Side-chain edits in a minibinder against a Nocardioides DUF402 protein

The target is a DUF402 domain-containing protein from Nocardioides.

Target sequence: MADPFAVGSPVRVREVLHGAEWASWDERVLADDGTLLVTVKPAGTAMHFPPHPVPHPWGHLEAWQGTTVLKQRRAGDWYSVWRFFDAAGRALSTYVNFETPVVRTADGVDVNDLQLDVVVELDGTWRWKDVQHLAPSLASGRITSEELLATLAAAAEVADLLERDDRWWAPWDEWSPQDGTL

Starting minibinder: MMTDKQNQQLLDKFLKVARKAKKEGLTLDEFLAYIREAAEEFREENPGVSDLLDPSWYYDIDYPF

The two are predicted to dock like this:
Amino acid sequence: MADPFAVGSPVRVREVLHGAEWASWDERVLADDGTLLVTVKPAGTAMHFPPHPVPHPWGHLEAWQGTTVLKQRRAGDWYSVWRFFDAAGRALSTYVNFETPVVRTADGVDVNDLQLDVVVELDGTWRWKDVQHLAPSLASGRITSEELLATLAAAAEVADLLERDDRWWAPWDEWSPQDGTL
Amino acid sequence: MMTDKQNQQLLDKFLKVARKAKKEGLTLDEFLAYIREAAEEFREENPGVSDLLDPSWYYDIDYPF
Repeated sequence: MADPFAVGSPVRVREVLHGAEWASWDERVLADDGTLLVTVKPAGTAMHFPPHPVPHPWGHLEAWQGTTVLKQRRAGDWYSVWRFFDAAGRALSTYVNFETPVVRTADGVDVNDLQLDVVVELDGTWRWKDVQHLAPSLASGRITSEELLATLAAAAEVADLLERDDRWWAPWDEWSPQDGTL
Repeated sequence: MMTDKQNQQLLDKFLKVARKAKKEGLTLDEFLAYIREAAEEFREENPGVSDLLDPSWYYDIDYPF
């Protein structure tokens, strides 16, 4: 039932932690059918970090640095898929970023990072990253027991997809920042 | 920082707990207890990573530049 965002329009991404905005920035819509939202975050995107009890790891940045990021978010998933590009527009690695399911707002989306990532290399090999943060995040209350259970269920799903080479995000592999959509 | 192998080992322990939770219908309190137990077992097997359970050190971000 979510109304799609218009192609080419800005979408305000908010990271919400403990009920308060932790960070925000604008991404540009490349496609949205109400289920799959595809956006881009170029290098230079202004980043905002309002006062918050938990420091943001990027809180020293005024702007996103160095890469352009293509992001694919499916409704209901506890992860999104990010493809990084260098300044010349060449593809780098892909991340599977574990996060709360996207919540659509009037002008954007709310998410919360859940500390776990998969790194998928250009040759298709993949590895887990930052598993060390899961137990401390639970212990500190950064994430709840329900969120950790959902994250681990999603991790099993993603591992299964990668093992079977069933990468639903692959149709966007041909996209690049140089395609004139900016 | 943990090696790629250590990341896989720790995640495998947590995934085993998650599969048990699903199969056996664990309560959230039981799930929490098993997760803590798995983290402690990992730390005992990998003593050079003792700081993994300190809630104060989750500062890293995963983006290449």

Every structure here is modeled, and every effect on binding is a prediction drawn from those models rather than a measurement.

The starting binder is our reference, the best design so far, and the first edit to it is N7L. Predicted affinity falls sharply. Asn7, in the binder's first helix, rests against target Trp128 and Val131 and hydrogen-bonds to the Val131 backbone. With leucine there, the binder cannot be placed reliably on the target. Leucine is similar in size but has no polar side-chain group, which suggests that the hydrogen bond matters.

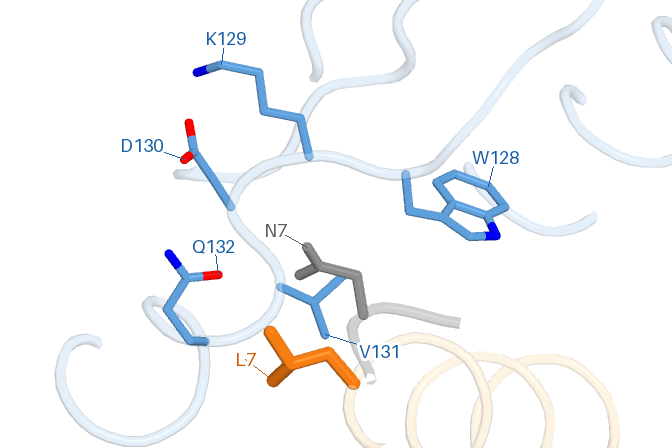
N7L beside target Trp128 and Val131, with the old side chain in gray, the new one in orange and target residues in blue. Only one of the repeated predictions is pictured each time, with dashes for its possible hydrogen bonds; the text counts only contacts that most of the models share.

L10S, a turn further along the helix, is predicted to diminish binding greatly. Binder Leu10 lies against target Val131, while the serine version has no dependable bound structure. A small polar side chain probably makes a poor cover for the nonpolar valine.

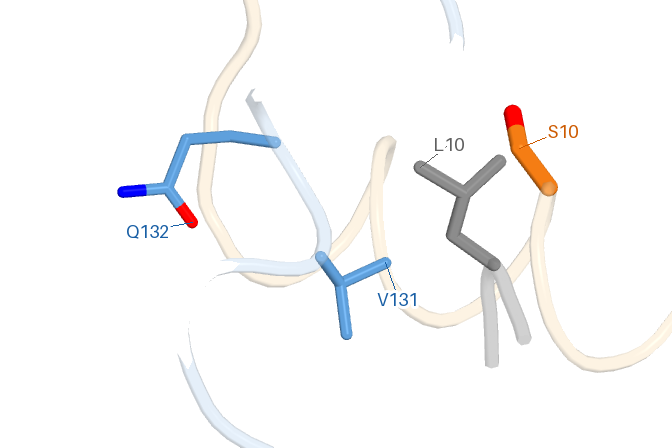
L10S with target Val131 and Gln132.

A design with A18K, also in the first helix, is predicted to bind far more weakly. Binder Ala18 touches target Leu152, and lysine keeps that contact while reaching Ala153. Placing a charge beside these nonpolar residues may be costly, but the contacts alone do not explain so large a drop.

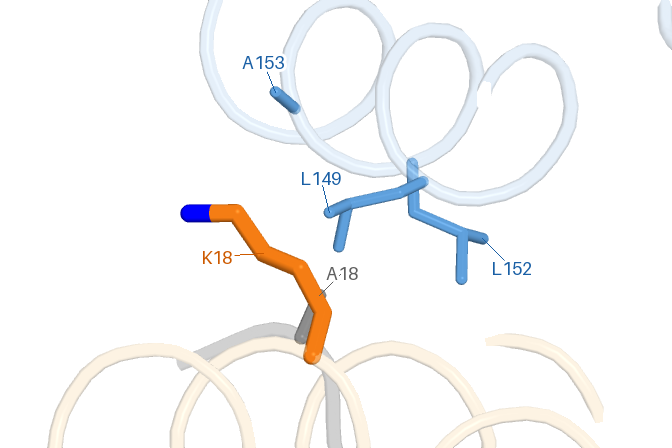
A18K near target Leu149, Leu152 and Ala153.

Pairing N7E with I61S leaves predicted affinity about the same, so the reference stays. Binder Glu7 is modeled with hydrogen bonds to the backbone of target Asp130 and Val131, preserving the kind of link that asparagine makes. In the binder's tail loop, Ile61 lies against target Pro57 and Trp58, whereas Ser61 only grazes target His133. The salt bridge from binder Asp62 to target Lys129 also disappears. Either these tail contacts are dispensable or the two edits offset each other.

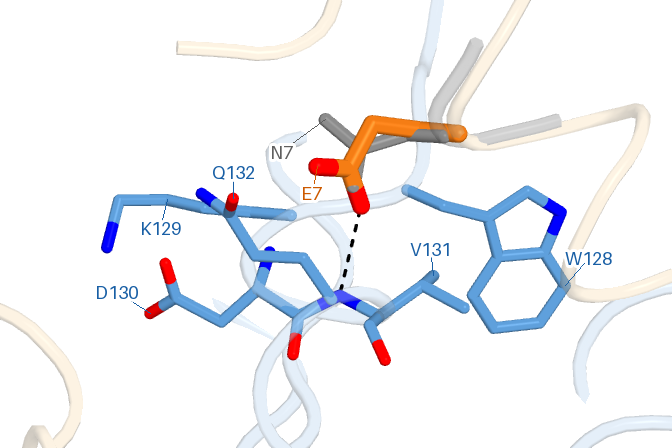
N7E with the target stretch from Trp128 to Gln132.

Together, D4E and Y63H are predicted to diminish binding substantially. In the first helix, Glu4 keeps the salt bridge that Asp4 makes with target Arg127. In the tail, Tyr63 sits against target Trp58 and Trp64, while His63 meets Pro57 and Trp58. Binder Tyr59 also picks up target Val54. The smaller, more polar histidine may be a poorer partner for the tryptophans, though neither edit is tested alone.

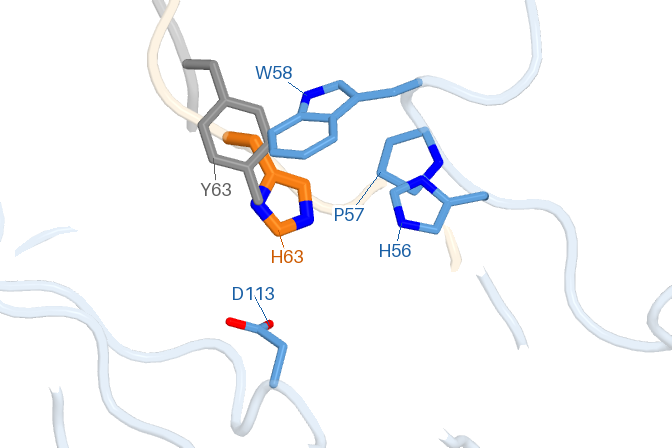
Y63H near target His56, Pro57 and Trp58, with the old binder overlaid on the new pose.

With N7K and L11S, predicted affinity falls steeply. Binder Asn7 and Leu11 both contact target Trp128 and Val131 in the reference, and the edited binder finds no convincing placement. Lysine may fit the backbone site badly, serine may leave the nonpolar patch uncovered, or both.

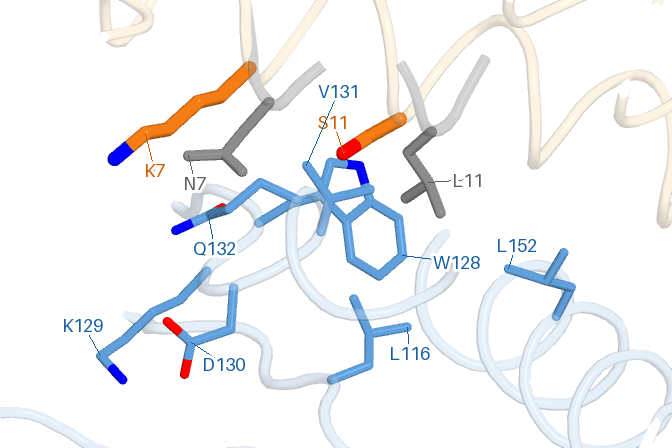
N7K and L11S among target residues including Leu116, Trp128 and Val131.

The tail edits Y63F and P64L give a design that is predicted to bind more weakly. Lacking tyrosine's hydroxyl, binder Phe63 settles against target Pro57 in place of Trp58 and Trp64. Binder Pro64 contacts target Phe84, but Leu64 merely brushes Trp58. Binder Asp62 loses its salt bridge to target Lys129, though it also escapes the like charge of Asp130. Proline's rigidity or tyrosine's hydroxyl may help position the tail.

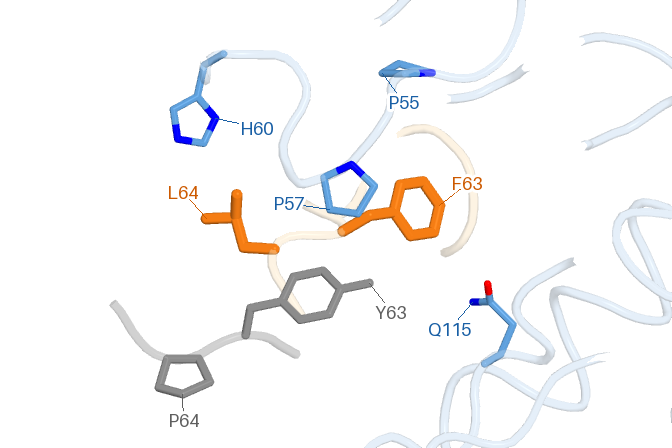
Y63F and P64L near target Pro55, Pro57 and His60, with the old binder superimposed on the new pose.

Combining D4P with N7Q is predicted to diminish binding. Binder Gln7 retains the hydrogen bond to the target's Val131 backbone and also bonds to Gln132. Pro4 cannot form a salt bridge and hardly reaches target Arg127. At the binder's other end, Asp62 loses its bridge to target Lys129, while Tyr59 and Tyr63 gain contacts with target Val54 and His56, respectively. Proline may alter how the first helix begins, but its effect is not isolated.

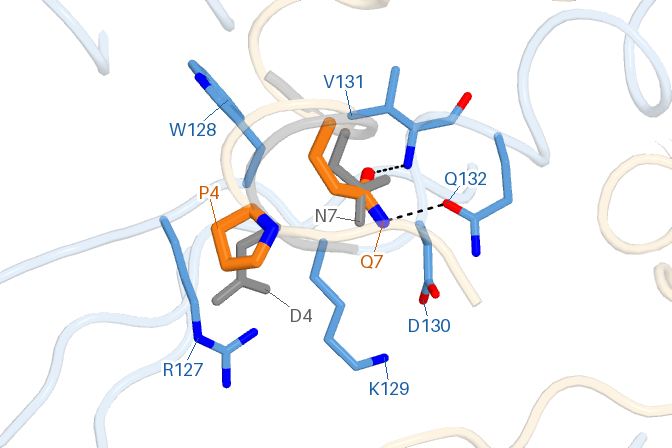
D4P and N7Q with target Arg127 through Gln132.

D4Y with F14W makes little difference to predicted affinity, and the starting binder remains the reference. Binder Tyr4 gives up the bridge to target Arg127 and only skims Trp128. Midway along the first helix, Phe14 contacts target Val131, Leu134 and Leu152, whereas the larger Trp14 meets Ala135, Leu148 and Leu152.

The binder shifts as well. Its Asn7 and Gln8 lose their hydrogen bonds, Asn7 takes over from Met2 against target Gln132, and its Leu15 gains target Trp128 and Ala155. New nonpolar packing plausibly makes up for the lost polar links.

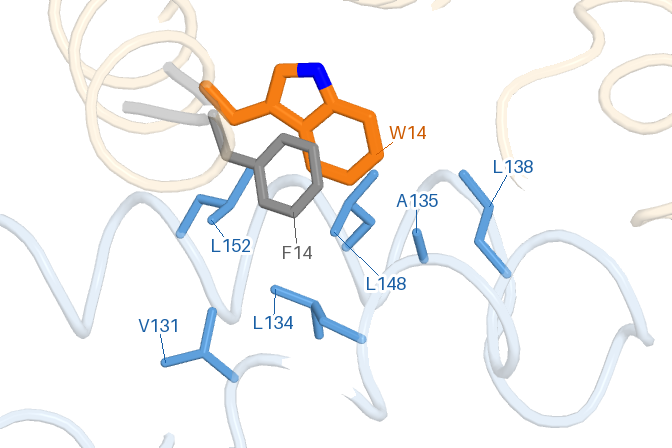
F14W among target Val131, Leu134, Ala135, Leu148 and Leu152.

The combination of M1K and R36Y is predicted to boost binding. Binder position 1 makes no lasting target contact as either methionine or lysine. Nor does Arg36 in the second helix, but Tyr36 lies against target Ala139 and hydrogen-bonds to its backbone. Binder Tyr58, meanwhile, loses touch with target Val54. Tyrosine offers both a ring for packing and a hydroxyl for bonding, so position 36 is a plausible source of the gain, although the edits are not separated. Both carry forward into the new reference.

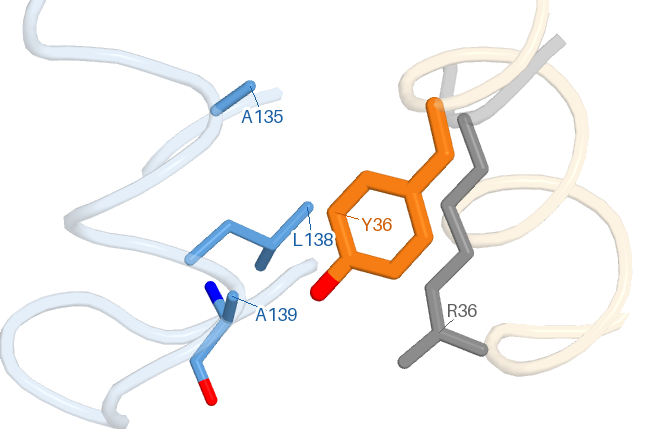
R36Y beside target Ala135, Leu138 and Ala139.

When Y58L is added, predicted affinity rises, and this design becomes the reference. Tyr58, in the binder's third helix, rests on target Ser140, while Leu58 makes only a glancing contact with target His133. That exchange does not account for the gain. Perhaps the smaller side chain lets this part of the binder settle more comfortably.

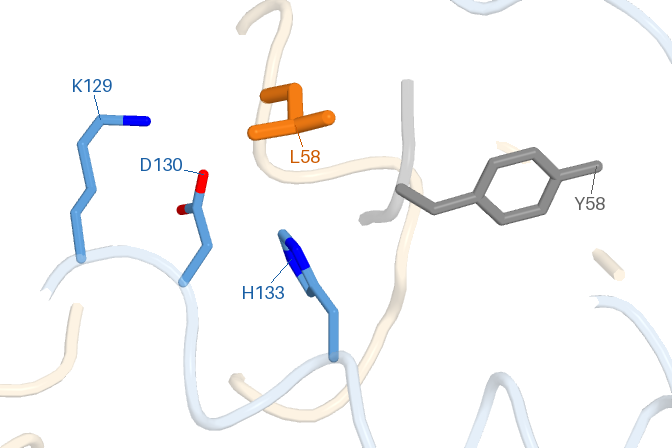
Y58L near target Lys129, Asp130 and His133, with the old binder aligned to the new pose.

A18R leaves predicted binding essentially unchanged and is not kept. Where binder Ala18 touches target Leu152, arginine extends across Leu149, Leu152 and Ala153. Given the earlier result with lysine, this argues against a blanket ban on long or positive side chains here. The two edits are made on different references, so either the side chain or its surroundings could explain the contrast.

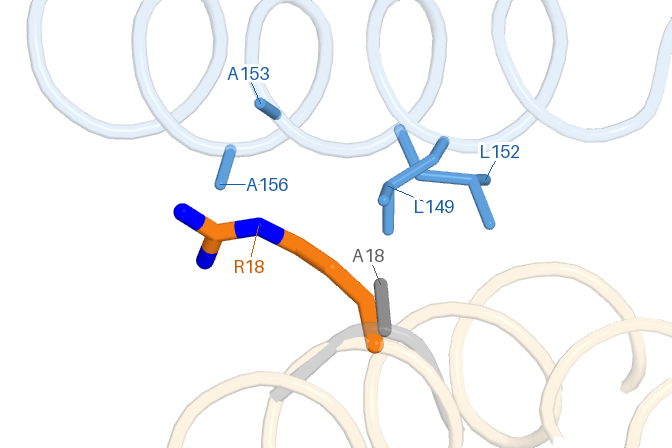
A18R alongside target Leu149, Leu152, Ala153 and Ala156.

A design carrying Q8V and L53Y is predicted to bind more weakly. In the loop before the binder's third helix, Leu53 scarcely reaches target Pro136, whereas Tyr53 sits against Ala139. In the first helix, valine cannot reproduce the hydrogen bond from Gln8 to target Trp128. Binder Asp4 also loses its packing and salt bridge with target Arg127, and binder Asn7 comes away from Trp128. Loosening this end of the helix may outweigh whatever the tyrosine adds.

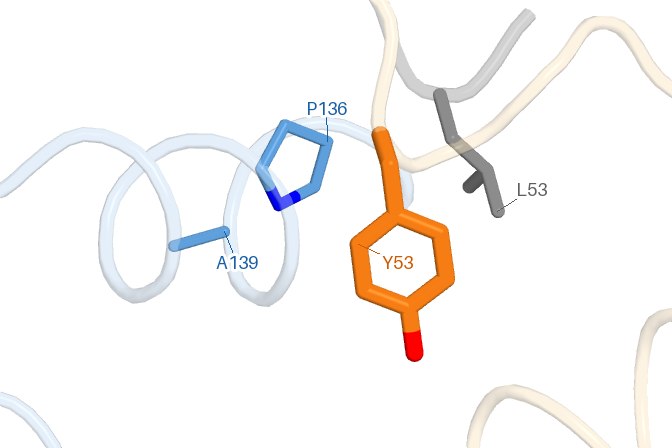
L53Y with target Pro136 and Ala139, the old binder overlaid on the new pose.

With M2L and N7Q, the binder is predicted to bind more tightly, and both edits join the reference. Leu2, just ahead of the first helix, contacts target Gln132 as methionine does. Binder Gln7 trades packing against target Trp128 for Lys129, stays against Val131, and hydrogen-bonds to the backbone of both Asp130 and Val131. Elsewhere, binder Leu53 gains target Ala139 and binder Pro64 gains target Trp58, while binder Asp4 and Phe14 stop packing against target Arg127 and Val131, respectively.

Glutamine's longer reach may suit this stretch of backbone. Yet predicted affinity falls when the same edit accompanies D4P on the starting binder, so the gain can only be assigned to the pair in this setting.

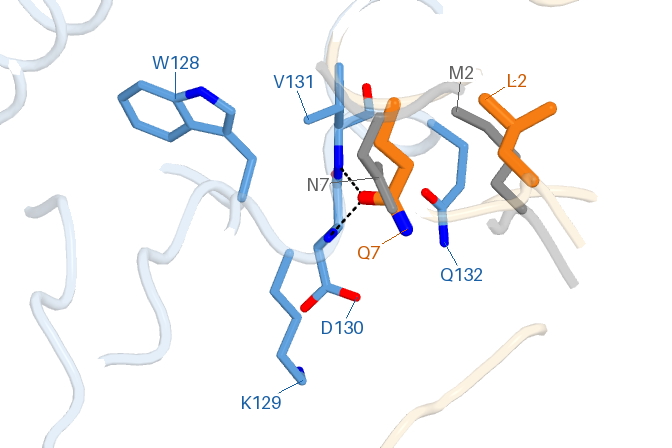
M2L and N7Q near target Lys129, Asp130, Val131 and Gln132.

Predicted affinity holds roughly steady with L11I and D54N, and neither edit is kept. Like Leu11, binder Ile11 covers target Trp128 and Val131, and it also reaches Leu116. Binder loop position 54 only grazes target Pro136, with or without its negative charge. Both edits appear to preserve the local fit.

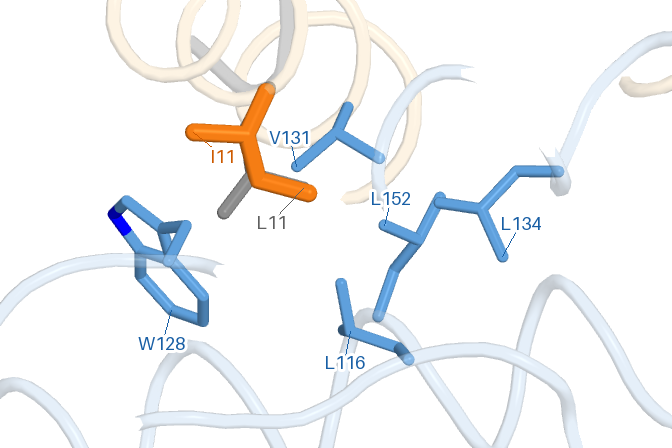
L11I among target Leu116, Trp128 and Val131.

The best design overall carries M1K, M2L, N7Q, R36Y and Y58L. It is predicted to bind far more tightly than the starting binder, and its interface is modeled with confidence.

Final sequence: KLTDKQQQQLLDKFLKVARKAKKEGLTLDEFLAYIYEAAEEFREENPGVSDLLDPSWLYDIDYPF

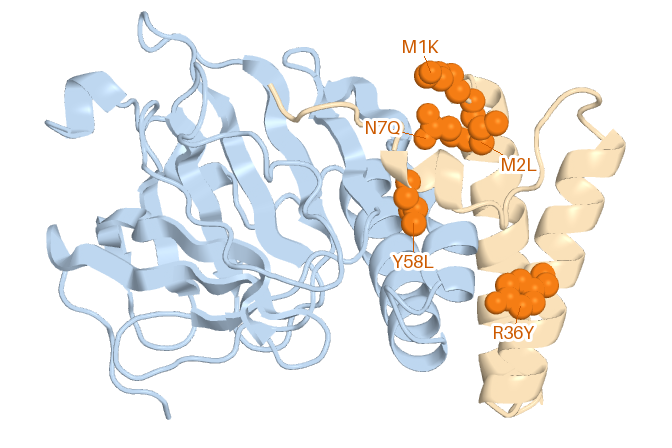
The whole final complex, with the target in pale blue, the binder in pale orange and side chains that differ from the start as orange spheres.

Against this target, the predictions favor a broad nonpolar face supported by hydrogen bonds to the target's backbone. Binder Leu10 and Leu11 cover target Val131, with Leu11 also meeting Trp128, and isoleucine appears acceptable at 11. Binder Phe14, Leu15, Ala18 and Phe31 gather around target Leu152, while binder Leu32 and Ile35 cover target Leu138. Positions 15, 31, 32 and 35 are never edited, so their role rests on the modeled contacts alone.

At binder position 7, the favored side chain can hydrogen-bond to the backbone around target Val131, as glutamine does in the best design alongside Leu2. The predictions also favor leucine over tyrosine at binder position 58 and, on the evidence of paired edits, tyrosine at 36 against target Ala139 and glutamine at 8 against target Trp128. In the tail they favor keeping Tyr63 and Pro64 beside the target's aromatic Trp58, His60 and Tyr95.

The clearest things to avoid in the binder are leucine at 7, serine at 10 and lysine at 18, each predicted to diminish binding sharply on its own. Paired edits also cast doubt on proline at 4, lysine at 7, serine at 11 and replacements for Tyr63 or Pro64. Simply touching more of the target, as arginine does at 18, is not enough to make predicted affinity rise.